# Swapping residues in a minibinder against a CHAP domain protein

The target was a CHAP domain-containing protein from Eubacteriales.

Target sequence: MSLSTFVQTANGEVGYTEGPNNDTKYGLWFGLNYQPWCSIFVAWCANEAGILTTAATASEPNVYKTASVQTLYNWYASNRRNLTPSTNPSSANYPKVGDLAFIDGTSNHVGIIVAVSSTSITTVEGNISDQVTKVTYSMSTLRNSNGNTISYLGSNNTHY

Starting binder: SPASRRAALRRLKRLLRRLAEEGLTQSTQREIGILLRSPEGRELGPADLEAARDFALEAHRASGGAADRDLFVQPVDVIVEHPHQ

Predicted starting complex, target first:
């Protein structure tokens, strides 16, 4: 089970639409259904890939099991796996496929980076317009067309 | 309206107390989700949601639910993070 499976699993879910009131297979699996589910979706994909953990400390590519975006960020920070993204491809903080993207701060939203090019970053994000959705961010600004910004990365790669 | 907003806050607090005292049942989770996505629930602002969170955490503490604390905190934090999603 691997980081590549994590990315493939996320991509395979694109187009999934919630039932009424945030009713999702991800929430049902997690035991917290009928709730906002972006972090739950990340956990679900990690579980399918065999990289989900409940441990307080873990190295890449493990992803912490939580429903809370802020708790997820805090876990990455406590493990020194939180990064301020750099748009310079020579930087250790350049976004990589498989990283988490924390959107608009540390507690708002989270997605999985599934593609990176010199001009764009593509995520798969749960609970975007009630769906699992691909979202494209400009590499030069780290912003999408709605003005949402990748504020931090959660490293699931070895950044050297 | 102010009256409908206050009523929504009281109901949210009641449902969160139920979670704290009775556990994370799907029926109570569903009722909370329905409330937060309802027109009256959408009138709740950040201050209302923080008050509901504080109330819920105190109710959990008072109930002696220490073994369930990590599980209980998650839905309460999600409510503050993404109240109407």

All structures and binding effects described here were computed, and none was measured.

## 1. R30F and G33T

Both swaps fell in the binder's helix 2, where R30 lay against target Y34 and G33 only grazed target N21 and Y34. Together they yielded a much looser predicted binder, so the starting design stayed.

The mutant could not be placed reliably on the target. Phenylalanine may have been a poor substitute for a long, flexible arginine, or threonine may have crowded the space left by glycine.

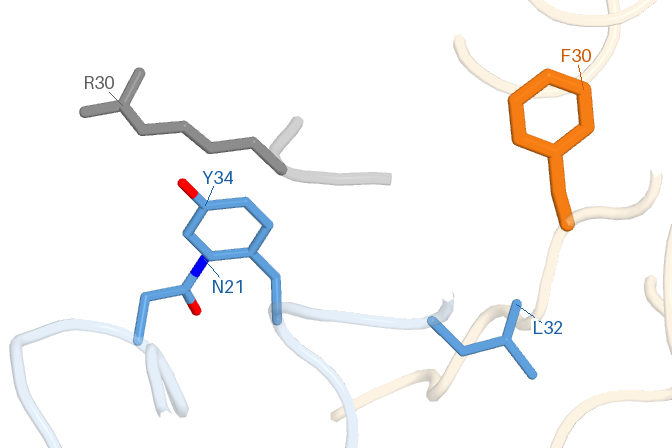
R30F near target N21, L32 and Y34, with the mutant laid onto the earlier pose and, as in all close-ups, the old side chain gray, the new one orange and the target's residues blue. Dashes in these pictures mark polar contacts in a single prediction; the text counts only contacts that most of the models share.

## 2. R30V and D77N

This mutant shortened binder R30, the partner of target Y34, and neutralized D77 in helix 5, which just brushed target S68 and T71. Per the model, the pair probably lowered affinity, and it was dropped.

Again the pose was uncertain. Valine might have been too short to reach the tyrosine, though the lost charge at 77 could also have mattered.

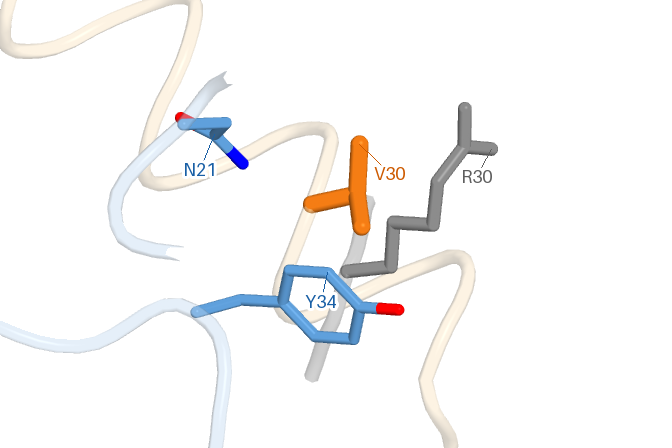
R30V beside target N21 and Y34.

## 3. R30Y and V78G

The R30 swap came with one at V78, a binder residue in helix 5 that rested on target P36 and A67. In this mutant, the predicted interaction was greatly weakened, and neither swap was kept.

No dependable pose emerged. Glycine removes a nonpolar side chain and tends to destabilize helices, so V78G was as plausible a cause as R30Y.

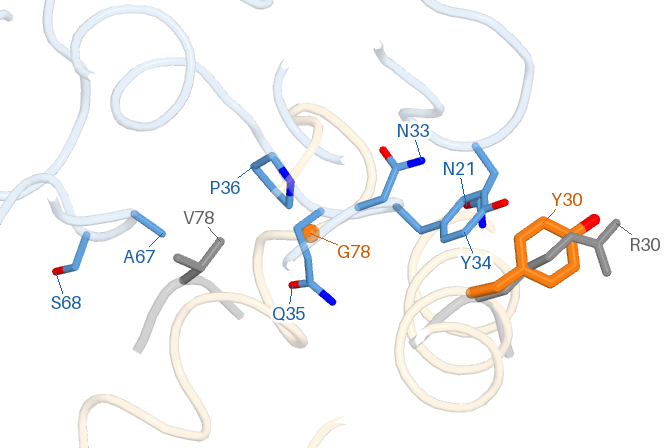
R30Y and V78G, laid onto the earlier pose, near target N21, Y34, P36 and A67.

## 4. Q85L

The binder's last residue, Q85, sat against target P36 and hydrogen-bonded through its backbone to target N22. Leucine here yielded a tighter predicted binder, which became the best design so far.

L85 kept both interactions. Binder V78 added contacts with target Q35 and S68, while binder I34 left target N21. A backbone hydrogen bond needs no side-chain amide, and leucine may have suited the nonpolar proline ring better in this pose.

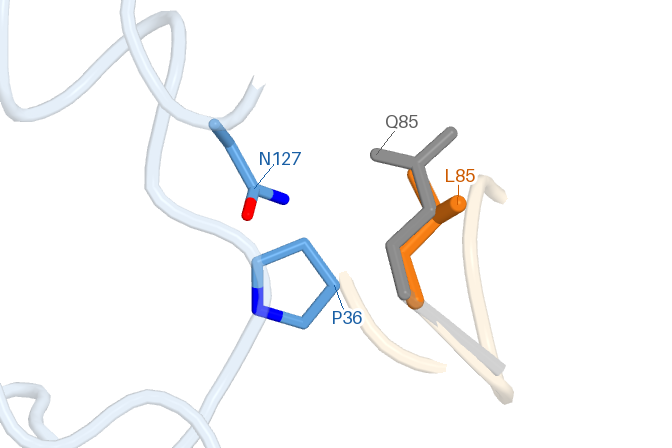
Q85L with target P36 and N127.

## 5. Q26L

Binder Q26, in helix 2, made only glancing contact with target L28, N33 and Y34. Per the model, Q26L probably boosted affinity, and it was carried forward.

The leucine touched the same residues just as lightly, although nearby binder Q29 gained packing on target L32. A nonpolar side chain may have suited this leucine- and tyrosine-lined edge, but the contacts explained little.

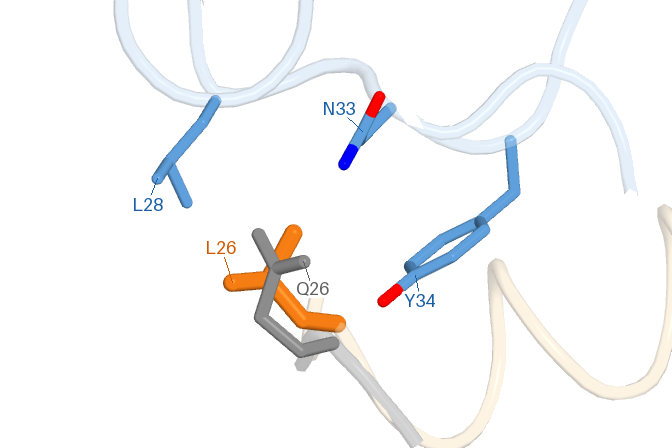
Q26L next to target L28, N33 and Y34.

## 6. H82N

In the binder's C-terminal loop, H82 leaned on target P36 and N108 and hydrogen-bonded to the backbone of target S107 and N108. In the H82N mutant, the computed interaction was strengthened, making this the best design so far.

Asparagine retained the P36 contact and the bond to the N108 backbone but gave up the rest. Its smaller amide may have fitted more comfortably, though the contacts alone did not account for the gain.

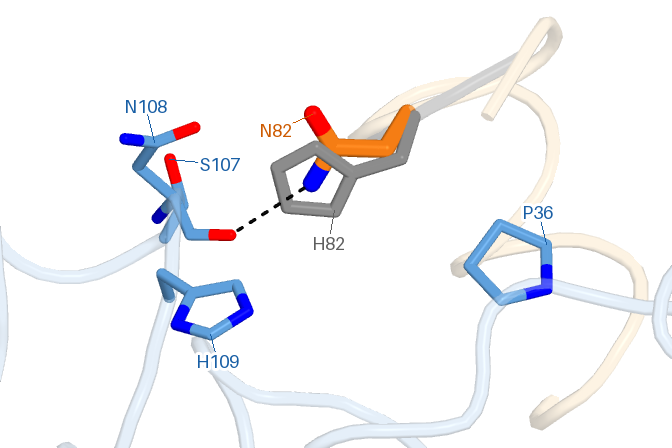
H82N among target P36, S107, N108 and H109.

## 7. P75L and N82R

Binder P75, in helix 5, touched target L32, while N82 contacted target P36 and the backbone of target N108. Swapping both yielded a tighter predicted binder, and both were kept.

L75 reached target Q35 as well as L32. R82 preserved the asparagine's interactions and added packing and a hydrogen bond with N108 itself. Binder L71 met target F30 and binder R37 bonded to the target Y34 backbone, while binder Q29 and Q74 lost some packing. Leucine could have steadied the helix and covered more nonpolar surface, and arginine offered longer reach, but their contributions could not be separated.

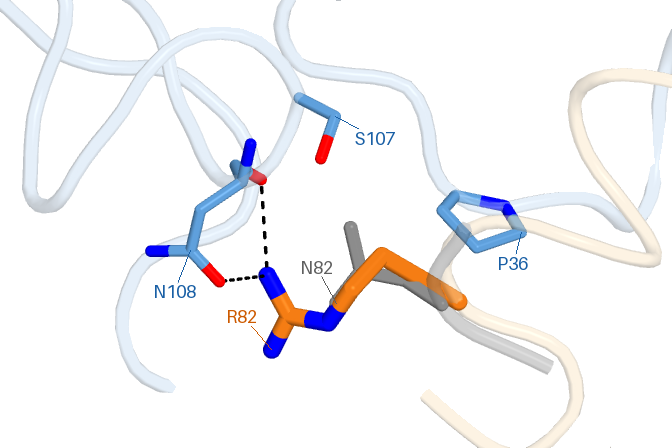
N82R with target P36, S107 and N108.

## 8. Q74M

Binder Q74, in helix 5, lay on target F30 and hydrogen-bonded to the backbone of target A67. Per the model, methionine probably left affinity about the same, so glutamine stayed.

M74 packed against target F30, T66 and A67 but made no hydrogen bond. Binder E81 gained packing on target V69 and S107, and binder R37 lost its bond to target Y34. Extra packing may have roughly offset the lost polar interactions.

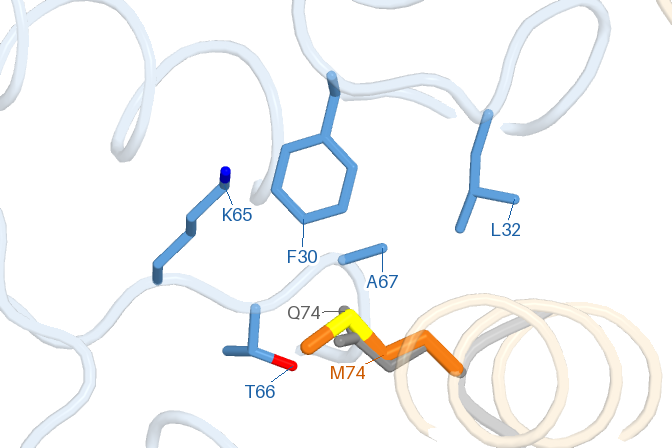
Q74M near target F30, L32, T66 and A67.

## 9. R30V and V78F

This mutant shrank binder R30, which lay on target Y34, and enlarged binder V78, which sat on target P36 and A67. The predicted interaction was greatly weakened, and the best design so far stood.

The model found no trustworthy arrangement for the complex. Lost reach at 30, excess bulk at 78, or both could have been responsible.

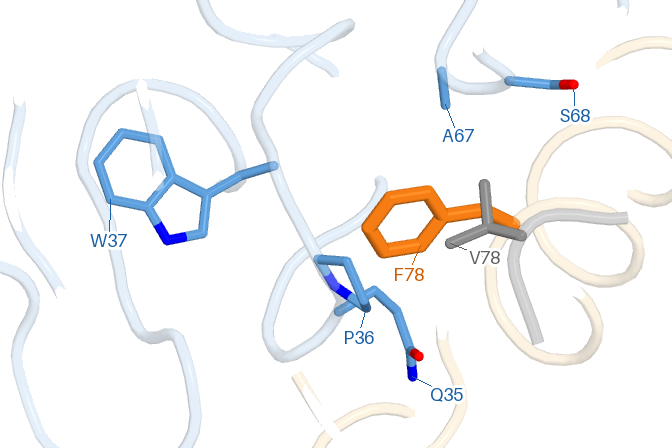
V78F, laid onto the earlier pose, near target Q35, P36, A67 and S68.

## 10. R37D and Q74N

Binder R37, in helix 2, hydrogen-bonded to the backbone of target Y34. Binder Q74 still touched target F30 and bonded to the target A67 backbone. The two swaps yielded a tighter predicted binder, which took over as the best design so far.

D37 hydrogen-bonded to target N21. N74 kept the glutamine's interactions, adding packing on A67 and a hydrogen bond to target T66. The binder's tail also rearranged: P83 settled on target P36 and V69, and H84 formed a backbone-to-backbone bond with target N108, while R82 and L85 left P36. The shorter polar side chains may have allowed a closer fit, but neither could be credited alone.

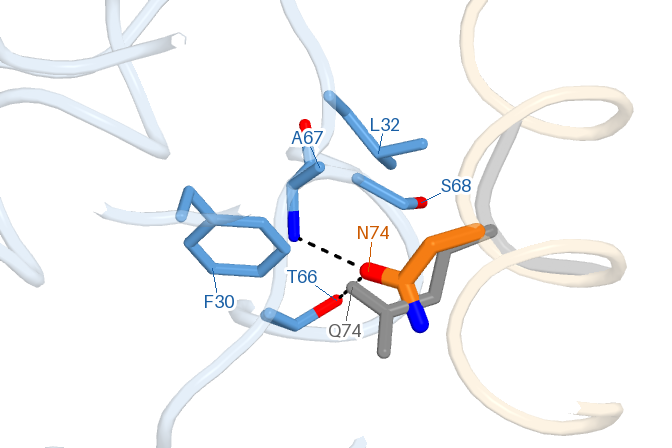
Q74N with target F30, T66, A67 and S68.

## 11. E81M

Binder E81, in helix 5, lay against target S68 and hydrogen-bonded to it and to the backbone of target V69. Per the model, E81M probably lowered affinity, and it was discarded.

Methionine touched only target Q70. Binder D37 also lost its bond to target N21, and binder V78 shifted from target P36 toward Q35. A carboxylate accepts hydrogen bonds from hydroxyl and backbone NH groups far better than methionine does, which likely explained the decline.

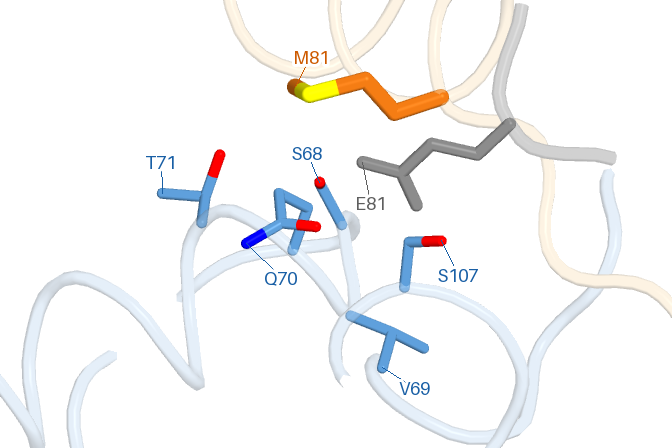
E81M near target S68, V69, Q70 and S107.

## 12. L85Q

By now, binder L85 was nestled against target I103, H109, I128 and N148. With glutamine restored, the predicted interaction was roughly preserved, and the leucine design remained the best so far.

Q85 had no lasting contact with the target, and binder P83 left target P36 and V69. Binder E81, however, gained packing on V69 and a bond to the target Q70 backbone, which may have compensated. Leucine's earlier advantage apparently depended on the rest of the design.

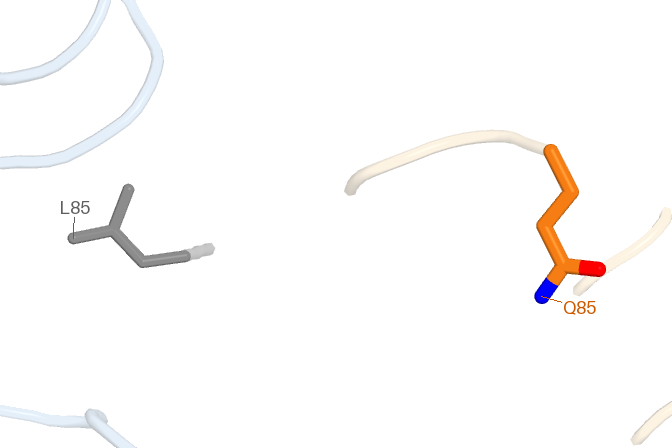
L85Q, with the old binder laid onto the new pose and no target residue close enough to draw.

## 13. R82Y and P83L

In the binder's tail, R82 no longer held any consistent target contact, whereas P83 rested on target P36 and V69. This pair yielded a much looser predicted binder and was not kept.

Y82 merely skimmed P36, and L83 found no stable partner. Binder H84 lost its backbone bond to target N108, and binder L85 slipped off target I103 and I128. Proline's rigid ring may have been holding the tail in shape, although the tyrosine could also have disturbed it.

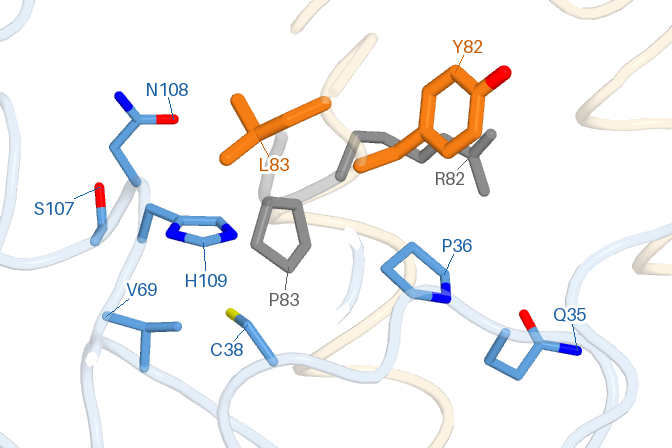
P83L and R82Y near target P36, V69, N108 and H109.

## 14. R82N and L85E

These swaps replaced the largely unengaged binder R82 and binder L85, which contacted target I103, H109, I128 and N148. Per the model, they probably reduced affinity, so both were dropped.

N82 touched target P36 and bonded to the backbone of target S107 and N108. E85 moved to P36, its backbone bonding to target N127. Meanwhile, binder P83 lost its packing and binder N74 left target F30. Since asparagine had helped earlier and glutamine at 85 was tolerated, a charge disfavored near the isoleucines was a plausible but unproven cause.

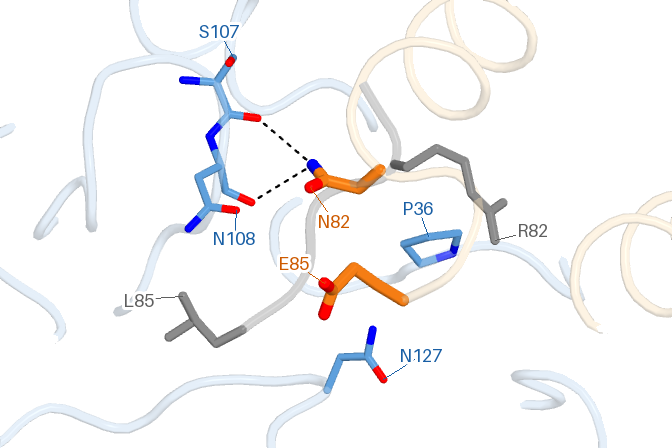
L85E and R82N near target P36, S107, N108 and N127, with the old binder laid onto the new pose.

## 15. V78F

Here binder V78, seated on target P36 and A67, was swapped by itself. In this mutant, the computed interaction was greatly weakened, and valine stayed.

F78 lay against target Q35 and P36 and no longer met A67. Losses spread across the interface: binder D37 left target N21, binder L71 left target L32, and binder E81 stopped packing on target S68. The ring was probably too large for the site and displaced the helix.

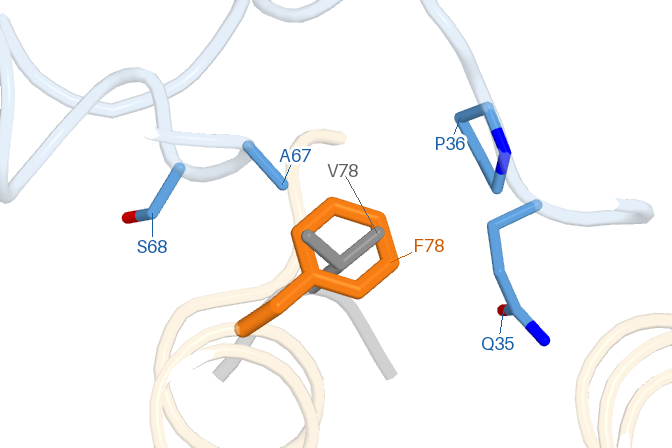
V78F against target Q35, P36, A67 and S68.

## 16. R30V and L36Y

In helix 2, binder R30 lay on target Y34, and binder L36 barely reached target Q35. The two swaps yielded a far looser predicted binder and were rejected.

V30 only brushed target N21, and Y36 made no persistent contact. Binder L26 moved from target L28 to N21 and Y34, while binder Q29 traded its bonds to the backbone of target G31 and N33 for one to Q35. The helix seemed to have shifted, perhaps because valine could not cover Y34, though the new tyrosine might have contributed.

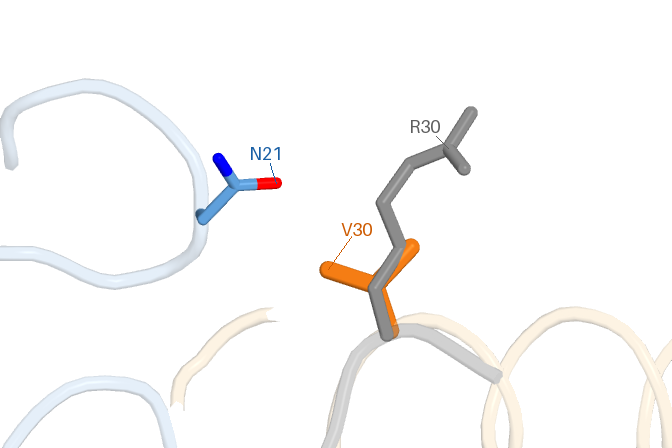
R30V near target N21, with the old binder laid onto the new pose.

## What this target wants from a binder

The best design overall was mutant 10, carrying Q26L, R37D, Q74N, P75L, H82R and Q85L relative to the start. It was predicted to bind far better than the starting design, with a confidently modelled interface.

Final binder: SPASRRAALRRLKRLLRRLAEEGLTLSTQREIGILLDSPEGRELGPADLEAARDFALEAHRASGGAADRDLFVNLVDVIVERPHL

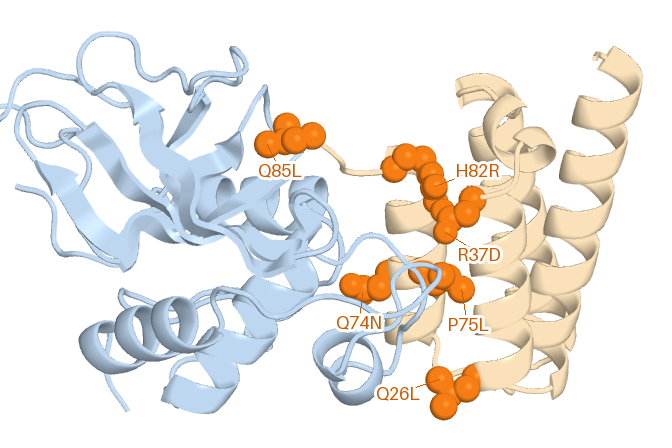
The final complex, with the target pale blue, the binder pale orange and side chains that differ from the start as orange spheres.

In the binder's helix 5, the predictions favored a compact nonpolar V78 over target P36 and A67, and a hydrogen-bond acceptor, E81, at target S68 and V69. The leucines at binder 71 and 75 covered target F30, L32 and Q35, while the short amide of binder N74 bonded to target T66 and A67.

In helix 2, they favored leucine at 26 near target L28, with binder Q29 bonding to the target backbone and binder D37 to target N21. Binder R30 on target Y34 looked worth keeping, since every mutant replacing it fared worse, although it was never swapped alone.

In the tail, the favored arrangement put binder P83 on target P36 and V69, and the binder H84 backbone against target N108. Binder L85 reached target I103 and I128, though glutamine did about as well there in the final background.

The clearest things to avoid, by these predictions, were an aromatic ring at binder 78 and methionine in place of the carboxylate at 81. Glycine at 78, loss of P83 and a negative charge at 85 were also suspect, but only on the evidence of double mutants.